# A nanobody at the surface of a Listeria RNA-binding protein

The starting design was a nanobody (VHH) that sat against an RNA-binding protein from Listeria, using all three CDR loops and part of its framework.

Target sequence: MIKVKSIHWLDEDAREADVVLTDGEYNVVCFSHPCEFTLNGVYNEIIYCFDPFDIFKLNQAEYSMEKPNDNQELSILKGKLIDVTDSIIQIGEFRIDISEGDISQDIHEGDFVELKVHRIDTE

Starting nanobody: EVQLVESGGGLVQPGGSLTLSCAASGFTFSIYLMAWYRQAPGKKRELVAYIGVGRRTYYMKSVKGRFTISRDNAKNSVYLQMNSLRAEDTAVYYCAAILVGRRGAYWGQGTLVTVSS

Predicted structure:
């Protein structure tokens, strides 16, 4: 179950916010507009990588969501490609759209990938 | 019909300035994130800057401090002020309109910026 852990309003009149979503194992900061979430609300949708880059196949199964210590504006994601047609990766309970990225033709369903992204968006 | 029309590209010397404009029509401009991308010959298209509905901005590292993105919702327009231009800024610049949390974007046709002595 994915829940809204916190909401940080960036512009309340514009309804722009950073929200932290959690599945109990992973926490992800997402940009939301229009943000209509409430604290502890359930999130049932996919999340979207905005302009992901440096997408490549891993040699082994790995799951992670990390921010480098020297660049907290960057997220490095590792997970399993569960839908090659819609370009969805899975990390924990999160289904993540990476379709805006350049995905090599030799990456197939079930492969593990690493990618970089500066912003992840809710629906 | 959705249209994004870029203008303001051209030839400029290193250290010079240009202002790019993108005029939008056919959609509700004020609820879209607006972005500038660029594509140099032989390279992949890359995000340069964006400006959100609430006017929060992002800049790629190599242009931060030199480029400024702005929007005017009354004119359905987004702008990119480019200062201290360098040869590596040479590219076709594209305007994009993005609805947050949706797949796809509207794209303009591009405007060429050439930075050369």
């Amino acid at each position: 179950m994915i829940k809204v852990k916190s909401i940080h309003w960036l512009d309340e009149d514009a309804r722009e916010a950073d929200v932290v979503l959690t599945d109990g194992e992973y926490n992800v900061v997402c940009f939301s507009h229009p943000c209509e979430f409430t604290l502890n609300g359930v999130y049932n949708e996919i999340i979207y990588c905005f302009d992901p880059f440096d997408i490549f196949k891993l040699n082994q199964a790995e799951y992670s969501m990390e921010k480098p210590n020297d660049n907290q504006e960057l997220s490095i994601l590792k997970g399993k490609l569960i839908d090659v047609t819609d370009s969805i990766i899975q990390i924990g309970e999160f289904r993540i759209d990476i379709s805006e990225g350049d995905i090599s033709q030799d990456i197939h369903e079930g492969d593990f990938v690493e990618l970089k992204v500066h912003r992840i968006d809710t629906e | 019909e959705v249209q994004l029309v870029e203008s303001g590209g051209g030839l400029v010397q290193p250290g010079g300035s240009l202002t790019l404009s993108c005029a939008a029509s056919g959609f509700t401009f004020s609820i879209y994130l607006m972005a500038w991308y660029r594509q140099a010959p032989g390279k992949k298209r890359e995000l340069v800057a964006y400006i959100g509905v609430g006017r929060r901005t992002y800049y790629m590292k190599s242009v931060k401090g030199r480029f400024t993105i702005s929007r005017d919702n009354a004119k359905n327009s987004v702008y990119l002020q480019m200062n201290s231009l360098r040869a590596e800024d040479t590219a076709v610049y594209y305007c994009a309109a993005i609805l947050v949390g949706r797949r796809g974007a509207y794209w303009g046709q591009g405007t060429l910026v050439t930075v050369s002595s």

Residues are numbered sequentially along each chain, not by an antibody scheme. The binder's Leu33, Tyr50 and Ile98 gathered around target Phe50, while CDR2 offered backbone hydrogen bonds to target Glu16. CDR3 reached target Phe31, His33 and several acidic residues. In the framework, Leu47 rested on target Asp51 and Lys44 formed a salt bridge with target Asp102. All structures and outcomes described here were computed, and none was checked by experiment.

## CDR3 and the neighboring CDR2 loop

The first trial introduced Arg102Tyr in CDR3, where the arginine only grazed target Glu123. Predicted binding was far weaker than for the start, which remained the working design, the best so far and the basis for the next trial. The variant could not be placed reliably on the target. So light a contact hardly explained the loss, although a positive charge may have helped near this acidic surface.

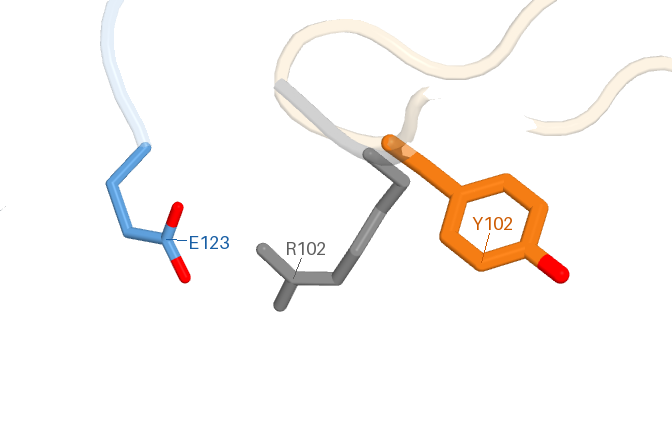
Arg102Tyr beside target Glu123, with the old side chain in gray, the new one in orange and the target in blue. The close-ups each come from a single predicted structure, whose polar contacts are dashed; some don't hold up in repeat predictions, and the text doesn't count them.

Val100Lys changed a CDR3 residue that nestled against target Phe31, His33 and Asp121. The calculation strongly disfavored it, and valine stayed. No dependable binding pose emerged. Although an aspartate lay nearby, the site probably suited a compact nonpolar group better than a long, charged one that is costly to remove from water.

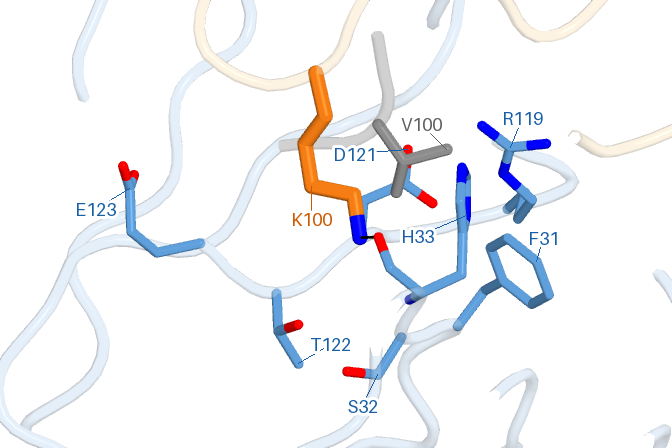
Val100Lys among target residues including Phe31, His33 and Asp121.

The next trial combined Arg55Lys in CDR2 with Ile98Arg in CDR3. Arg55 had no lasting contact with the target, while Ile98 lay against target Phe50. The pair outperformed the start in silico, and both mutations entered the working design. Arg98 kept the contact with target Phe50 and added a salt bridge to target Glu100. Lys55 remained unengaged, and binder Lys44 lost its packing against target Asp102. Arginine can lay its hydrocarbon stem on a ring while its tip reaches a carboxylate, a plausible source of the gain, but neither mutation was tried alone.

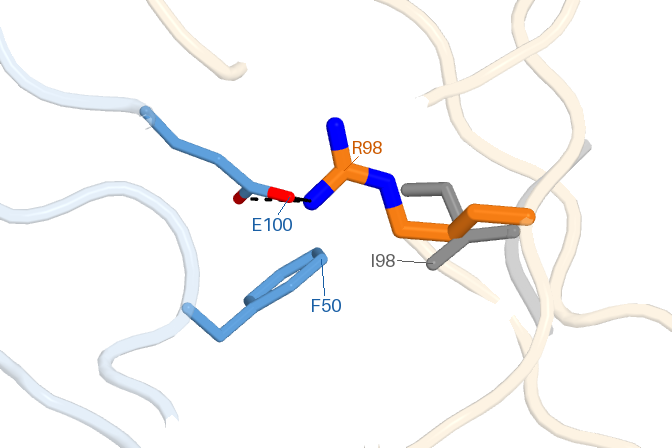
Ile98Arg with target Phe50 and Glu100.

In CDR2, Arg56Phe replaced a side chain that leaned on target Leu10. The predicted effect was negative, so the arginine was retained. Phe56 touched both Leu10 and Phe31 of the target, and binder Lys55 gained a backbone hydrogen bond to target Asp11. These added contacts did not account for the result. Losing a positive charge near the target's acidic residues may have outweighed them.

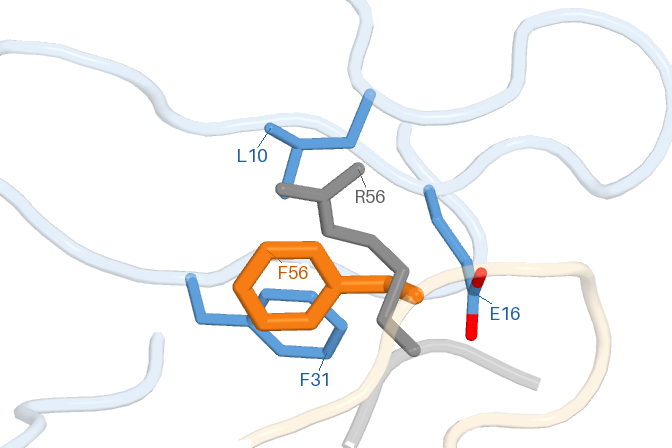
Arg56Phe near target Leu10, Glu16 and Phe31.

Gly101Leu added a side chain where CDR3 skimmed target Tyr48, Asp121, Thr122 and Glu123. It was predicted to diminish binding sharply and was dropped. The variant had no well-defined position on the target. Glycine fits tight spaces and allows unusual backbone angles, so leucine may have crowded the surface or distorted the loop.

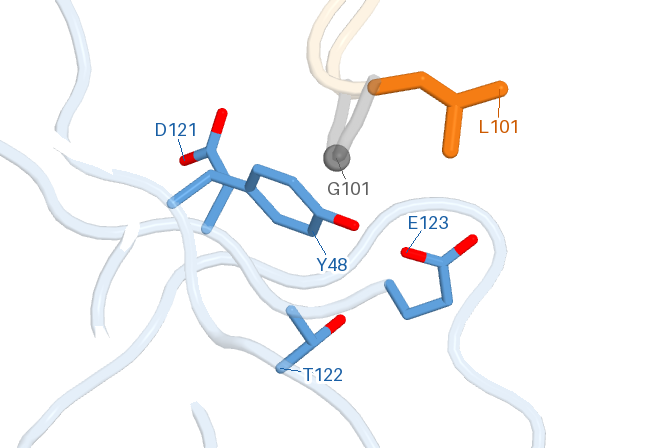
Gly101Leu alongside target Tyr48, Asp121, Thr122 and Glu123.

## Around the target's Asp86, Asp97 and Glu16

Arg103Thr shortened a CDR3 side chain that, in the working design, formed salt bridges with target Asp86 and Asp97. This arginine also lay against target Tyr48 and made hydrogen bonds to the target's Ser99 and Asp86 backbone. The variant underperformed badly in silico and was set aside. No reliable complex was obtained. Threonine, short and neutral, presumably could neither reach the aspartates nor balance their charge.

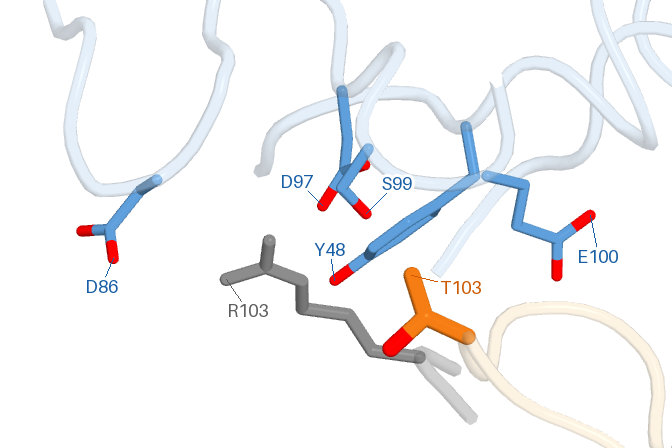
Arg103Thr with target Tyr48, Asp86, Asp97, Ser99 and Glu100.

Arg103Trp exchanged the same arginine, with its contacts to target Tyr48 and the two aspartates, for a large aromatic residue. Predicted binding was much weaker, leaving the working design unchanged. The nanobody's placement was uncertain. Tryptophan offered bulk and a hydrogen bond donor, but these apparently could not replace a flexible, charged side chain.

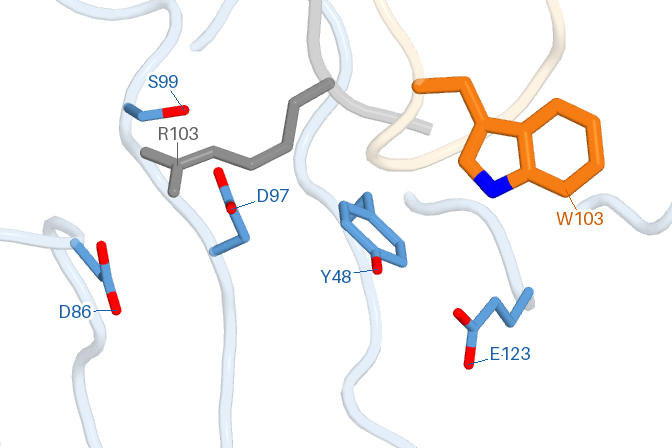
Arg103Trp laid onto the working design's pose, near target Tyr48, Asp86 and Asp97.

Val53Leu enlarged a CDR2 residue that touched target His33 and bonded through its backbone to target Glu16. The predicted effect was strongly negative, and valine was kept. Leucine preserved both interactions, so the contacts offered no explanation. One possibility is that valine's smaller, beta-branched shape better supported the loop.

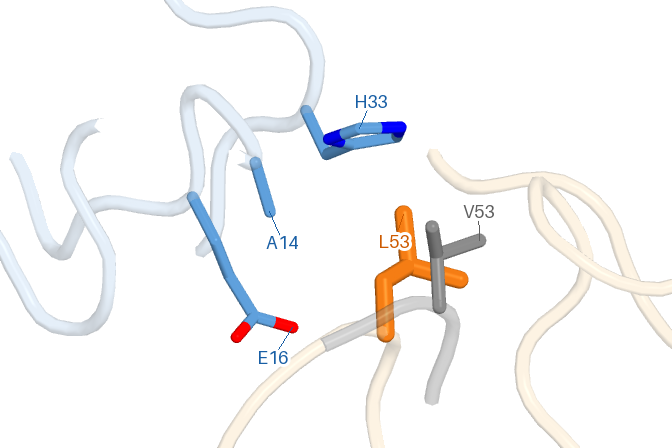
Val53Leu next to target Ala14, Glu16 and His33.

With Arg103His, an imidazole ring took the place of the group that paired with target Asp86 and Asp97. This mutation was heavily disfavored by the calculation and went no further. It yielded no trustworthy pose. Histidine is shorter than arginine and mostly uncharged at neutral pH, which likely made it a poor partner for the carboxylates.

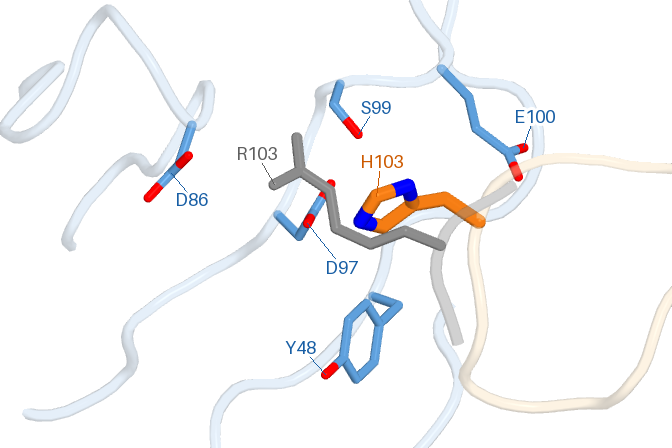
Arg103His with target residues including Tyr48, Asp86 and Asp97.

Arg103Gln put a flexible amide where arginine had bonded to target Asp86, Asp97 and Ser99. Predicted binding was far weaker, so Arg103 remained. The bound arrangement could not be established. Since glutamine can still donate hydrogen bonds, the result suggested that polarity was insufficient without arginine's charge and reach.

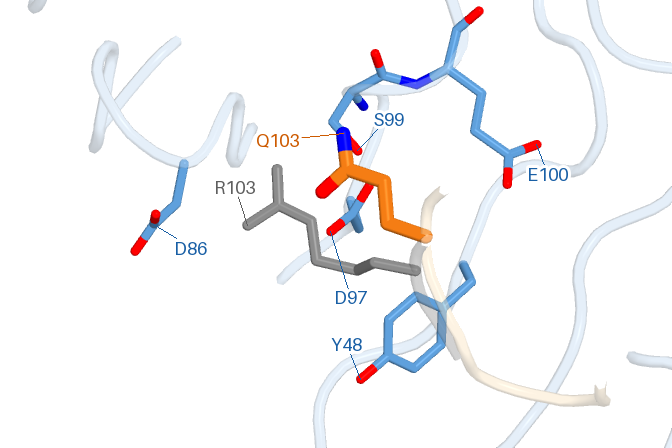
Arg103Gln superimposed on the working design's pose, beside target Asp86, Asp97 and Ser99.

## The surface around the target's Phe50, Arg119 and Phe31

Tyr50Met altered a CDR2 residue that pressed against target Phe50 and Arg119 and made a hydrogen bond to the latter. The mutation was predicted to diminish binding greatly and was not kept. Methionine still touched both target residues, but the hydrogen bond was gone. Tyrosine's hydroxyl, its rigid ring, or both probably supplied what a flexible nonpolar chain could not.

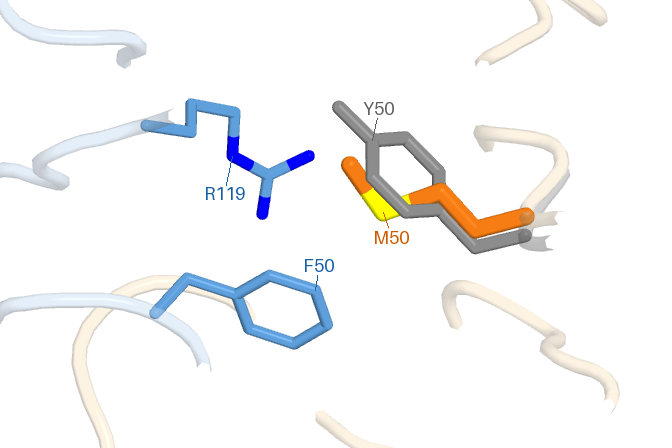
Binder mutation Tyr50Met against target Phe50 and Arg119.

Another trial paired Arg56Glu in CDR2 with Gly104Pro in CDR3. Arg56 rested on target Leu10, and Gly104 just brushed target Glu100. In silico, the variant underperformed by a wide margin, and both mutations were discarded. It settled into no convincing pose. Glutamate may have been repelled by the acidic target, or proline may have strained CDR3, but the trial could not separate these effects.

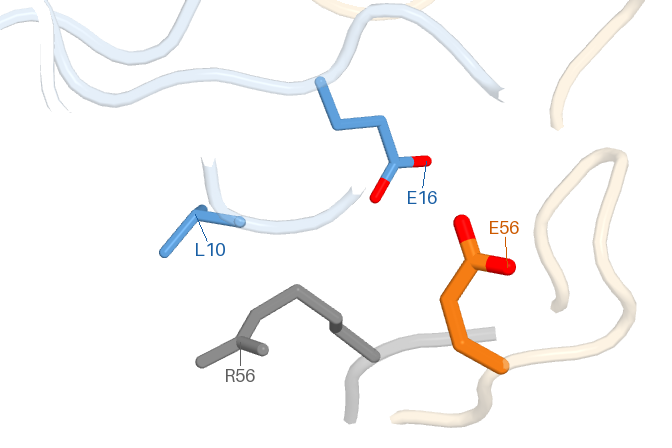
Arg56Glu near target Leu10 and Glu16.

Val100Ser placed a small polar residue where valine met target Phe31, His33 and Asp121. The calculation strongly disfavored the change, and the working design stood. No secure placement was found. Together with the lysine variant, this suggested that the site needed a nonpolar side chain of about valine's size.

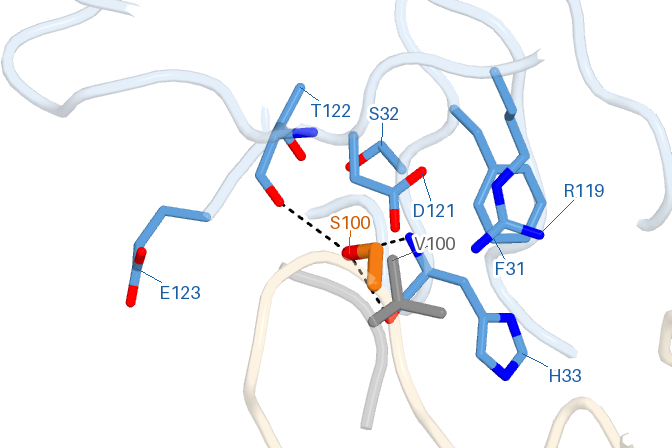
Val100Ser with target Phe31, His33, Asp121 and their neighbors.

Leu33Glu brought a negative charge into CDR1, where leucine made only glancing contact with target Phe50 and Arg119. Predicted binding was stronger, and Glu33 joined the working design. It formed a salt bridge with target Arg119, and binder Lys44 regained its packing against target Asp102. The likely benefit came from giving a loosely engaged position a specific partner. Although the target was acidic overall, the local charge here was positive.

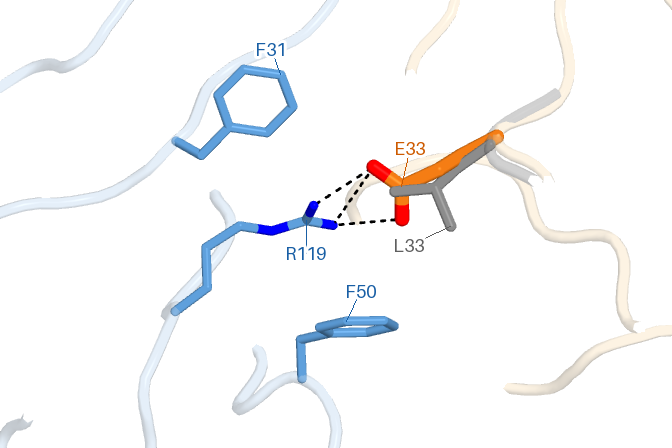
Leu33Glu beside target Phe31, Phe50 and Arg119.

Gly52Thr added a small branched side chain in CDR2, where glycine had scarcely touched target Glu16. It was predicted to boost binding and was carried forward. Thr52 made a hydrogen bond to target Glu16 and packed against target Phe31, while binder Arg103 picked up contact with target Tyr48 again. Threonine's hydroxyl and methyl groups seemed well matched to a space bordered by a carboxylate and an aromatic ring.

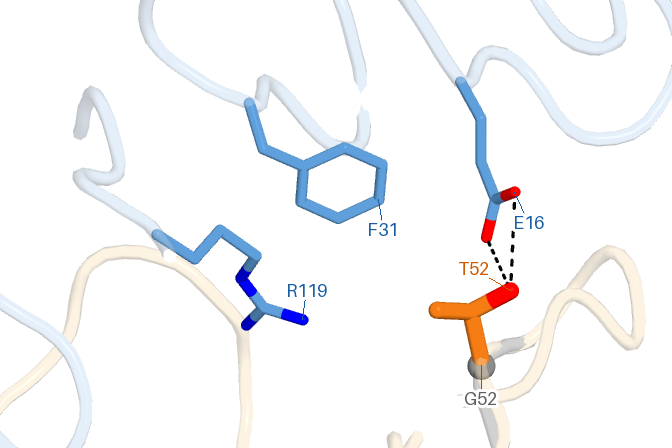
Gly52Thr with target Glu16, Phe31 and Arg119.

Thr52Tyr and Arg103Tyr were then made together. Thr52 had engaged target Glu16 and Phe31, and Arg103 target Tyr48, Asp86 and Asp97. The predicted effect was large and negative, so neither was adopted. Tyr52 lay against target Glu16 and Phe31 without the hydrogen bond, while Tyr103 lost the salt bridges and merely grazed target Ser99. Binder Arg56 gained a salt bridge to target Glu16. The earlier trials made the loss of Arg103 a likely cause, leaving the effect of Tyr52 unresolved.

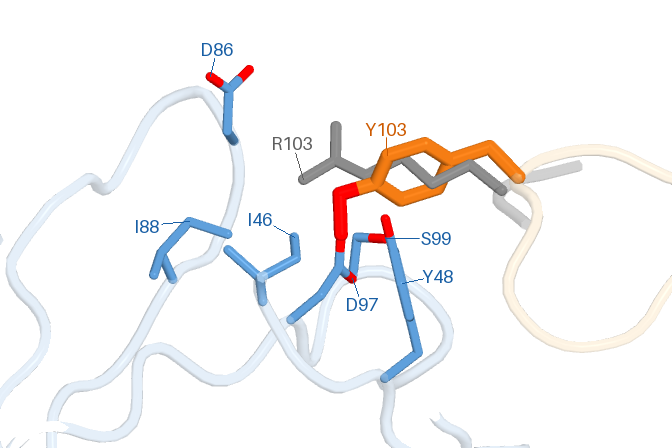
Arg103Tyr among target residues including Tyr48, Asp86, Asp97 and Ser99.

## The interface as a whole

The best design carried Leu33Glu, Gly52Thr, Arg55Lys and Ile98Arg. Its predicted binding was far stronger than that of the start, and its interface was modelled with confidence.

Best design: EVQLVESGGGLVQPGGSLTLSCAASGFTFSIYEMAWYRQAPGKKRELVAYITVGKRTYYMKSVKGRFTISRDNAKNSVYLQMNSLRAEDTAVYYCAARLVGRRGAYWGQGTLVTVSS

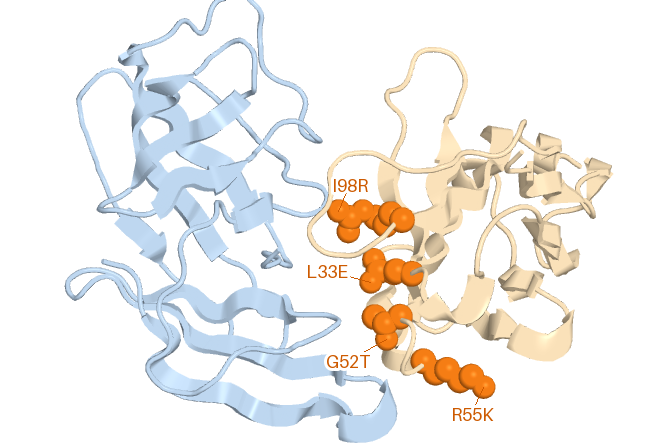
The whole complex, with the target in pale blue, the binder in pale orange and side chains that differ from the start as orange spheres.

The predictions favored a binder that matched the target's charges locally: Arg103 at target Asp86 and Asp97, and Glu33 at target Arg119. Binder Arg98 also appeared well suited to target Phe50 and Glu100, though it was introduced only together with Lys55. Around these charges, the favored side chains were the binder's compact Val100 and Val53 at target His33, its aromatic Tyr50 at target Phe50 and Arg119, and its small, hydroxyl-bearing Thr52 at target Glu16 and Phe31.

The calculations argued against giving up the binder's arginines at 56, 102 and 103, putting a polar or charged residue at 100, enlarging Val53 or Gly101, or exchanging Tyr50 for a flexible nonpolar chain. They favored keeping those residues while giving loosely engaged positions a complementary charge or hydrogen bond.